The target was the ribonuclease VapC from Pseudomonadota, with the sequence: MIVVDTSVWIFALRDVQRESVAKLHRATAQGKILLGDMVLLEVLRGAHDDRHATFLETHLRKYPIVPMMDDRLAVAAAANYRHLRARGITIRALADLIIATFCIEHGHMLLHDDRDFLPMAEYLGLQLA

The starting design was a 92-residue minibinder: MAEPRPVSFARIATALAYLEDYLERLRRGEEPPPELVAAVARVRAWYQSLSPEGRARFRELAREYADNEEMRELMLGFLRRLDRELDEARRQ

This is the structural model for those sequences.
């Protein structure tokens, strides 16, 4: 499956043409999309108001929604953080670390539009869509 | 080859959020902020640039977005005016 990062959803919501959004449309047509609960949170918190948030949630729930965090993932994510730090790389966004670790641990690809994921692809085996 | 781009619900939802905010302020007799006026102007231009199928989908989502009959009538009335403007422009 393909997990779609918040960065791609934000571009899709804003009238911005990007390759990542084109990939989102193709992956949707193929039924390959997974929506992480943390991604849902980040998308909905940016809504214009409650009506907009409710409408977005209704349509986003047509994708399979999965919890991204538990105690086992927390341990794996913490280890990933330390391994990058040992290479002089600091992941500043906790959400990015959790999303990437979820993809690695479950064998999913990540569709993103945020360069902060690139070190995790290079050093941790994160597969990019 | 006219490749109609799928009009995503996300982009339409954002446009509808701006339109609803604008129409509600006008209904209350309030002056909309300049940035909202500009956003609605972009929604208008985009709506009129859509294919007939894209405009039909926009209207369907507008019906779903509105949570009461008054707002639904205001939103659909706004879109019908845009359709009439487009039809008038084609005759000239």
């Amino acid at each position: 499956m393909i997990v779609v990062d918040t960065s791609v959803w934000i571009f899709a919501l804003r009238d911005v043409q990007r390759e990542s959004v084109a990939k989102l449309h193709r992956a949707t047509a193929q039924g390959k999309i997974l929506l992480g609960d943390m991604v849902l949170l980040e998308v909905l918190r940016g809504a214009h108001d409650d009506r907009h948030a409710t409408f977005l949630e209704t349509h986003l729930r047509k994708y399979p929604i999965v919890p991204m965090m538990d105690d086992r993932l927390a341990v794996a994510a913490a280890a990933n953080y330390r391994h990058l730090r040992a290479r002089g790389i600091t992941i500043r966004a906790l959400a990015d670390l959790i999303i990437a670790t979820f993809c690695i641990e479950h064998g999913h690809m990540l569709l993103h539009d945020d360069r902060d994921f690139l070190p995790m692809a290079e050093y941790l085996g994160l597969q990019l869509a | 080859m006219a490749e109609p781009r799928p009009v995503s619900f996300a982009r339409i939802a954002t446009a509808l959020a701006y339109l609803e905010d604008y129409l509600e302020r006008l209904r209350r007799g309030e002056e909309p902020p300049p940035e909202l006026v500009a956003a609605v102007a972009r929604v208008r231009a985009w709506y009129q640039s859509l294919s007939p199928e894209g405009r039909a989908r926009f209207r369907e989502l507008a019906r779903e977005y509105a949570d009461n009959e008054e707002m639904r009538e205001l939103m659909l009335g706004f879109l019908r005016r845009l359709d009439r403007e487009l039809d008038e422009a084609r005759r000239q």

The site on VapC was largely helical. It combined nonpolar residues, including Trp9, Ala12, Leu13, Phe55, Leu56 and Leu60, with histidines 25, 48, 52 and 59 and charged residues such as Asp15, Arg26 and Arg51. All structures and binding effects described here were computed rather than measured. Each variant was made from, and compared with, the best design so far, termed the incumbent.

The first variant changed binder alanine 10 to isoleucine and glutamate 20 to tyrosine. Neither original residue had assignable contacts, since the starting design could not be placed reliably on VapC. In predicted binding, the pair was a large improvement, and it was kept. Ile10 lay against target Ala12, Leu13 and Leu56, while Tyr20 rested on target Arg51 and hydrogen-bonded to it. Burial of a nonpolar patch and a foothold farther along the first helix plausibly anchored the binder together.

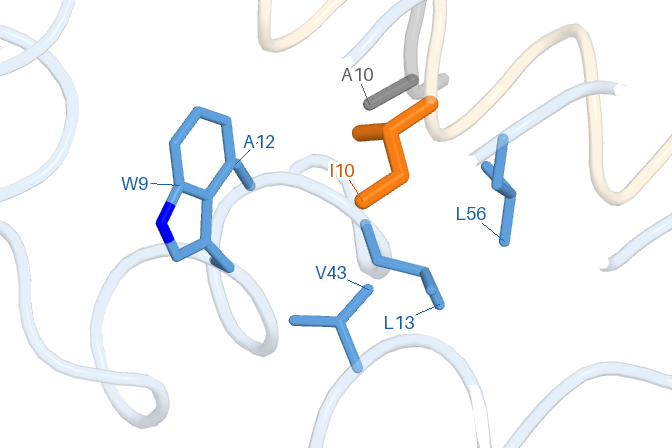
Alanine 10 to isoleucine, with the old side chain gray, the new one orange, and target Trp9, Ala12, Leu13, Val43 and Leu56 blue. These views use one predicted model apiece and draw its polar contacts as dashes; the text counts only contacts that most of the models share.

The next variant changed phenylalanine 9 to lysine, alanine 17 to serine and tyrosine 18 to serine. On the target, Phe9 had touched His59 and Leu60, Ala17 had met His48 and His52, and Tyr18 had met His48. Predicted affinity sank far below the incumbent's. No reliable complex emerged, perhaps because polar side chains could not replace the aromatic packing.

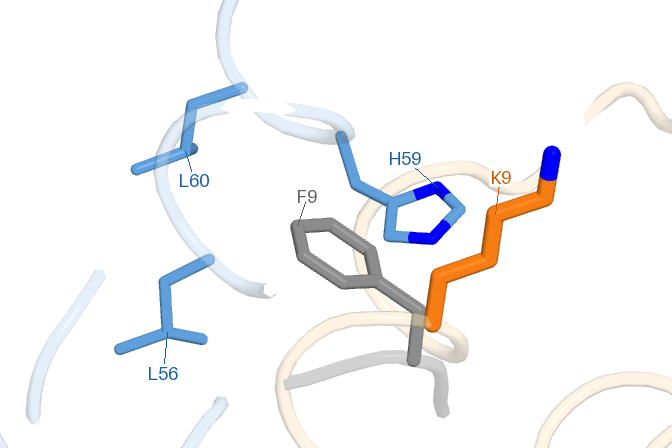
Phenylalanine 9 to lysine, with target Leu56, His59 and Leu60.

Proline 4 to threonine was combined with phenylalanine 9 to leucine and arginine 11 to tyrosine. Pro4 had no lasting partner, whereas Arg11 had formed a salt bridge with target Asp15. The prediction, in short, was much worse binding. The binder's placement became uncertain, possibly through loss of both the charge pair and the Phe9 ring.

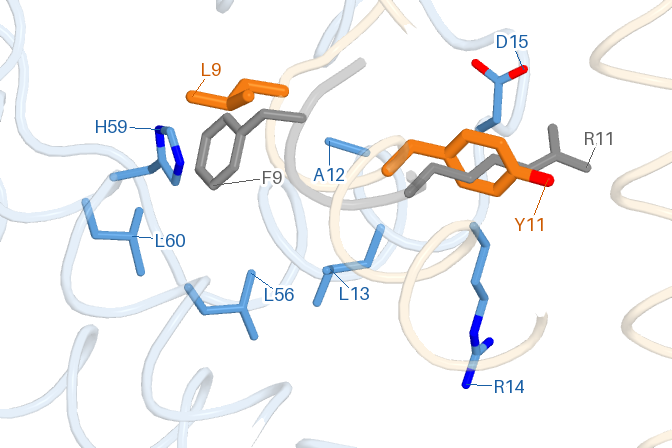
Arginine 11 to tyrosine and phenylalanine 9 to leucine, with target residues including Asp15, His59 and Leu60.

Another variant changed proline 4 to leucine, valine 7 to methionine, isoleucine 10 to tryptophan and alanine 17 to glutamine. Only Ile10, on the nonpolar patch, and Ala17, against the histidines, had held steady contacts. In modelled binding, this was a large step backward. No dependable arrangement was found, and the larger side chains at positions 10 and 17 may have crowded the interface.

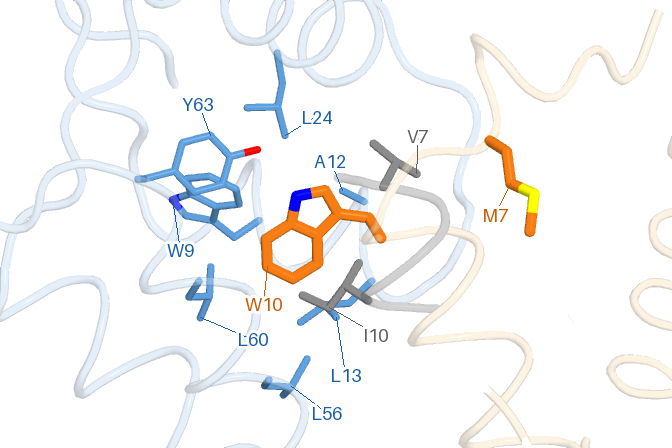
Isoleucine 10 to tryptophan and valine 7 to methionine, with target residues including Trp9, Leu13 and Leu56.

Glycine 54 to aspartate, aspartate 67 to serine and asparagine 68 to aspartate followed. Only Asp67 had engaged the target, through a salt bridge to Arg51. Computed affinity rose, and this variant became the incumbent. Ser67 merely grazed Arg51 and neither new aspartate found a steady partner, but binder Thr14 now met target Leu13, binder Asp21 met His48, and binder Tyr65 gained a backbone hydrogen bond to Arg51. The benefit may have been indirect, through a resettling of the loop after Tyr65.

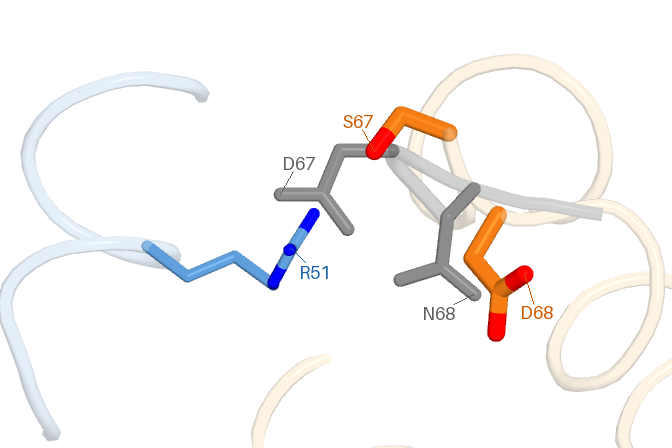
Aspartate 67 to serine and asparagine 68 to aspartate, with target Arg51.

Arginine 11 to histidine and alanine 17 to leucine then replaced a residue lying against target Asp15 and another against His48 and His52. Much weaker binding was the forecast. The binder could not be positioned with confidence, conceivably because leucine needed more room than the target histidines allowed.

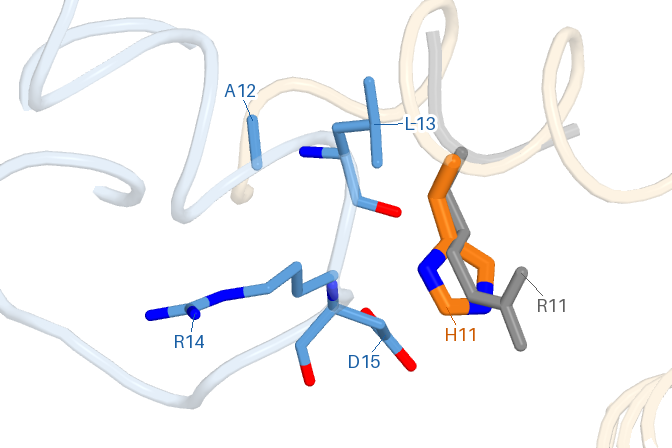
Arginine 11 to histidine, superimposed on the earlier design's pose, with target Ala12, Leu13, Arg14 and Asp15.

Arginine 11 to leucine was paired with leucine 61 to tryptophan, at positions that had touched target Asp15 and Phe55, respectively. For predicted binding, the pair was a step backward. Leu11 reached target Leu13 and Asp15, Trp61 reached Phe55 and His59, and binder Ala13 gained Leu56. The added packing did not explain the decline, which may have reflected the loss of a positive charge beside Asp15.

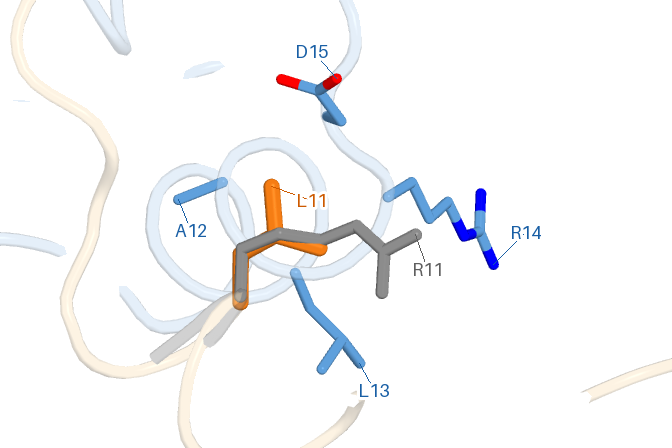
Arginine 11 to leucine, with target Ala12, Leu13, Arg14 and Asp15.

The next edits were proline 6 to threonine, glutamine 48 to glutamate, leucine 76 to glutamate and arginine 81 to glutamate. Pro6 alone had a steady partner, target His25, held by packing and a backbone hydrogen bond. Expected affinity climbed above the incumbent's, and all four edits were carried forward. Thr6 preserved those interactions, while binder Ser8 gained contact with target Ala12 and a hydrogen bond to His25. Removing proline may have let the loop fit more closely, although the glutamates, despite lacking steady contacts, could also have contributed.

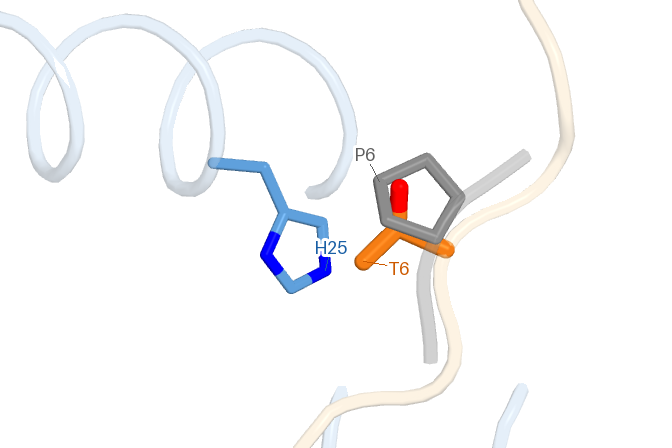
Proline 6 to threonine, with target His25.

Alanine 13 to leucine and threonine 14 to histidine came next. Ala13 had touched target Phe55, while Thr14 had touched target Leu13 and hydrogen-bonded to His52. In brief, little change in binding was predicted, and the incumbent stood. The new leucine also reached target Leu56 and His59, but His14 lost His52, and binder Ser8 and Tyr20 lost their hydrogen bonds. Gains in packing may have offset the polar losses.

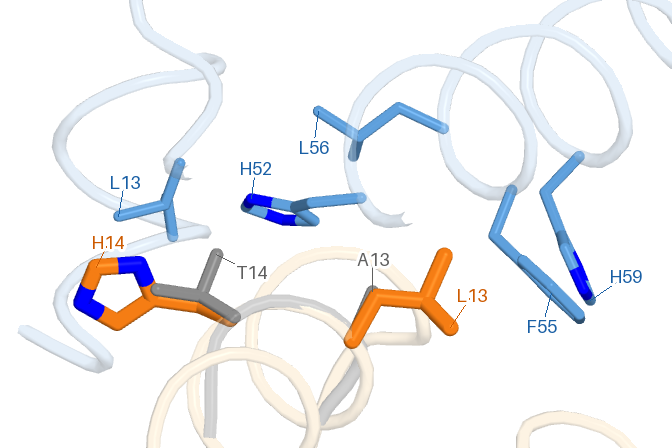
Alanine 13 to leucine and threonine 14 to histidine, with target Leu13, His52, Phe55, Leu56 and His59.

A further variant changed threonine 6 to proline, phenylalanine 9 to leucine, and alanines 13 and 17 to serine. Their target partners had included His25, Leu60, Phe55 and His48, respectively. Modelled binding suffered a large setback. Ser13 gained a hydrogen bond to target His52, but Pro6 scarcely reached His25, Leu9 lost Leu60 and Ser17 lost His48. The salt bridge from binder Glu3 to target Arg26 also disappeared, suggesting that the amino-terminal loop had loosened.

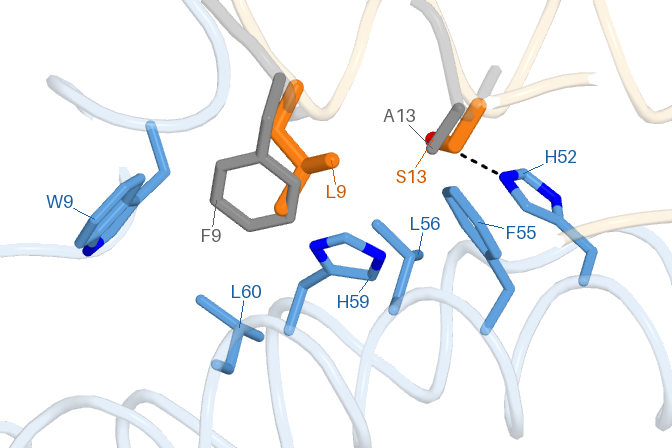
Phenylalanine 9 to leucine and alanine 13 to serine, with target residues including His52, Phe55 and Leu60.

Threonine 6 to alanine and phenylalanine 9 to leucine were then joined by glutamate 64 to aspartate and tyrosine 65 to proline. Glu64 had hydrogen-bonded to target His59, and Tyr65 had lain across Arg51, His52 and Phe55. Predicted affinity fell far below the incumbent's. No convincing complex remained; among other effects, proline probably disturbed the third helix while removing a broad aromatic contact.

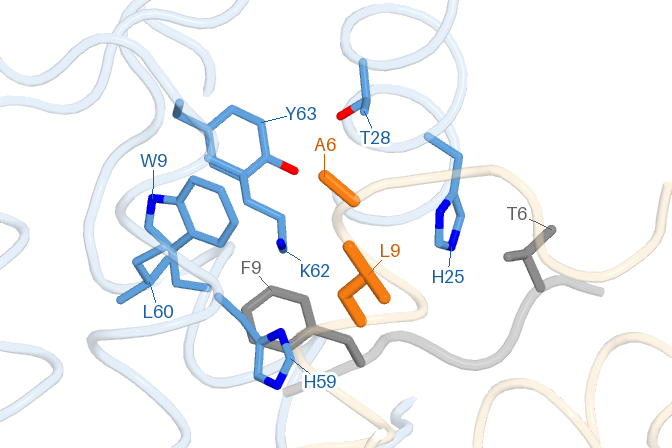
Phenylalanine 9 to leucine and threonine 6 to alanine, with target residues including His25, His59 and Leu60.

Isoleucine 10 to alanine and tyrosine 20 to glutamate restored two starting residues. Ile10 had by then added target Trp9 to its partners, and Tyr20 still held Arg51. The computed verdict was far poorer binding. The binder again lacked a reliable placement, suggesting that the intervening gains depended on one or both of these side chains.

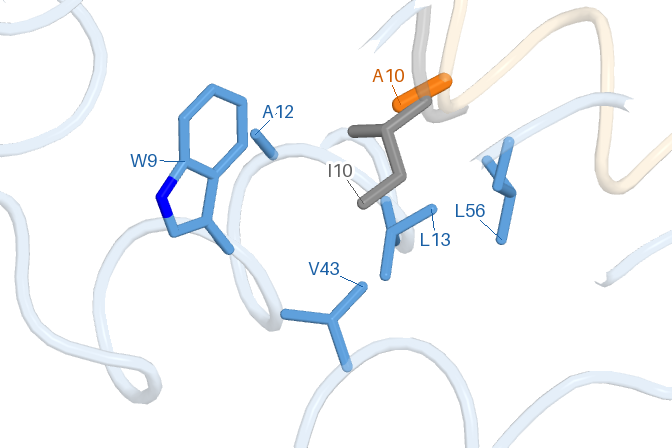
Isoleucine 10 to alanine, with target Trp9, Ala12, Leu13, Val43 and Leu56.

Arginine 5 to lysine accompanied phenylalanine 9 to arginine. Arg5 had formed a salt bridge with target Asp15, and Phe9 had covered His59 and Leu60. In predicted binding, this was a major step backward. Lys5 had no steady partner, Arg9 lost Leu60 and approached target Lys62, and the amino-terminal loop's contacts shifted. Charge repulsion and the lost interactions probably all mattered.

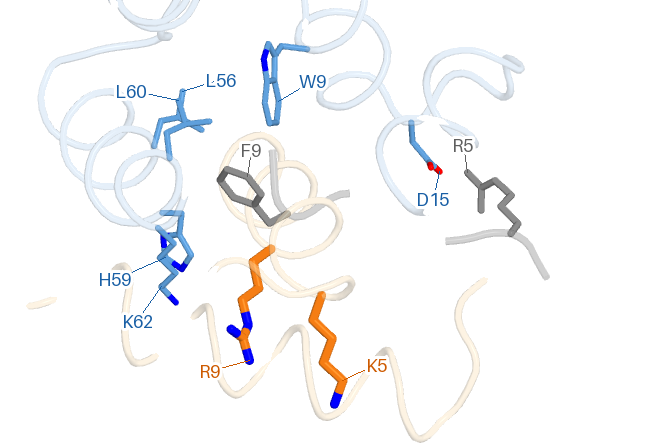
Phenylalanine 9 to arginine and arginine 5 to lysine, with target residues including Asp15, Leu60 and Lys62.

Serine 8 to asparagine was tried with alanine 17 to lysine. Ser8 had engaged target Ala12 and His25, and Ala17 had sat against His48 and His52. Modelled affinity dropped far beneath the incumbent's. The binding geometry was unresolved, plausibly because lysine was too long for the space alanine had occupied.

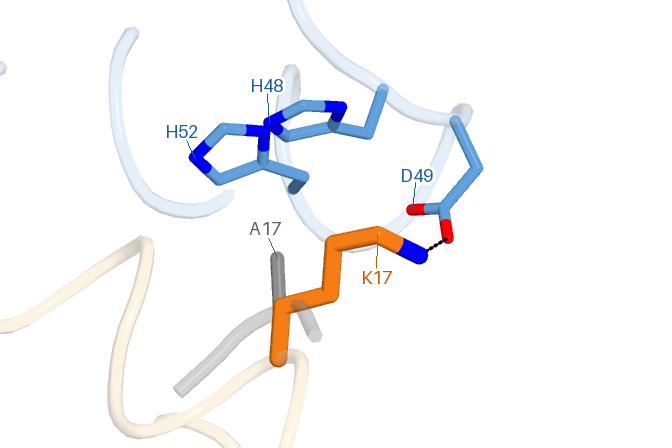
Alanine 17 to lysine, with target His48, Asp49 and His52.

Another variant combined phenylalanine 9 to methionine, alanine 13 to threonine, tyrosine 18 to leucine and serine 67 to aspartate. Their respective target partners had included Leu60, Phe55, His48 and, marginally, Arg51. In short, much worse binding was expected. No trustworthy placement resulted, perhaps because aliphatic side chains matched the target histidines less well than flat rings had.

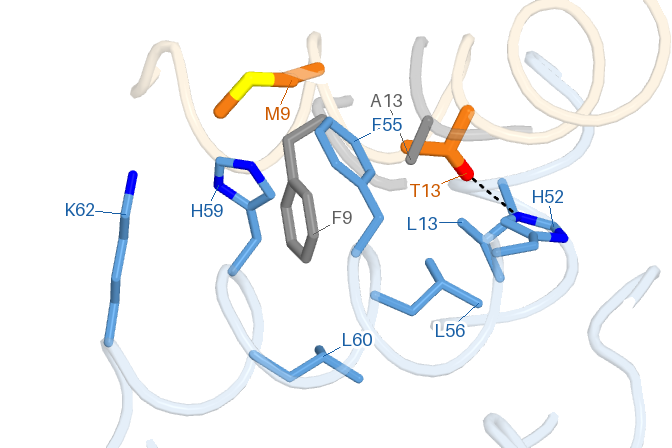
Alanine 13 to threonine and phenylalanine 9 to methionine, with target residues including Phe55, His59 and Leu60.

Serine 8 to histidine, arginine 11 to asparagine, tyrosine 18 to histidine and tyrosine 65 to glycine were also made together. The original residues had touched target His25, Asp15, His48 and Phe55, respectively, among others. Predicted binding took a large step backward. The complex could not be modelled confidently, and glycine may have both removed packing and weakened the third helix.

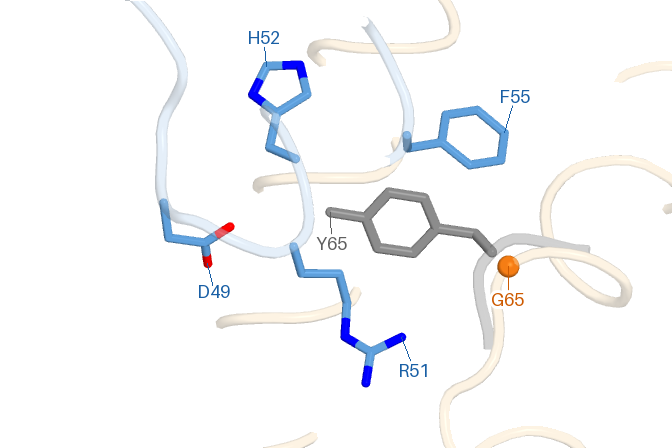
Tyrosine 65 to glycine, superimposed on the earlier design's pose, with target Asp49, Arg51, His52 and Phe55.

The best design overall thus carried Thr6, Ile10, Tyr20, Glu48, Asp54, Ser67, Asp68, Glu76 and Glu81. It had a confidently modelled interface and was predicted to bind far better than the starting design.

Its sequence was: MAEPRTVSFIRIATALAYLYDYLERLRRGEEPPPELVAAVARVRAWYESLSPEDRARFRELAREYASDEEMRELMEGFLRELDRELDEARRQ

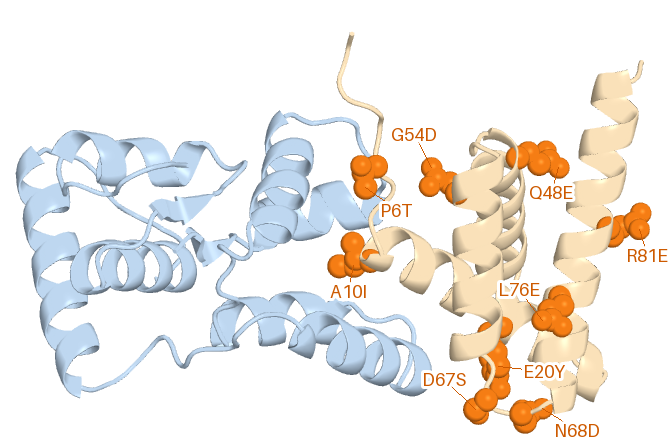
The whole final complex, with the target pale blue, the binder pale orange, and side chains differing from the start as orange spheres.

Because edits always came in groups, the preferences of individual positions remained inferences. The predictions favored an interface carried by the binder's first helix, with a branched nonpolar residue at position 10 against target Trp9, Ala12, Leu13 and Leu56, and tyrosine at 20 against Arg51. They also favored phenylalanine at 9 against target His59 and Leu60, arginine at 11 beside Asp15, a small alanine at 17 against His48 and His52, and tyrosine at 18 against His48. Binder positions 13 and 14 appeared more tolerant. Support came from binder Glu64 and Tyr65 around target Phe55, and from a loop that paired binder Glu3 and Arg5 with target Arg26 and Asp15 while hydrogen-bonding to His25. The predictions disfavored variants that replaced the rings at 9, 18 or 65, made position 10 much smaller or larger, added bulk or polarity at 17, or removed arginine near target Asp15.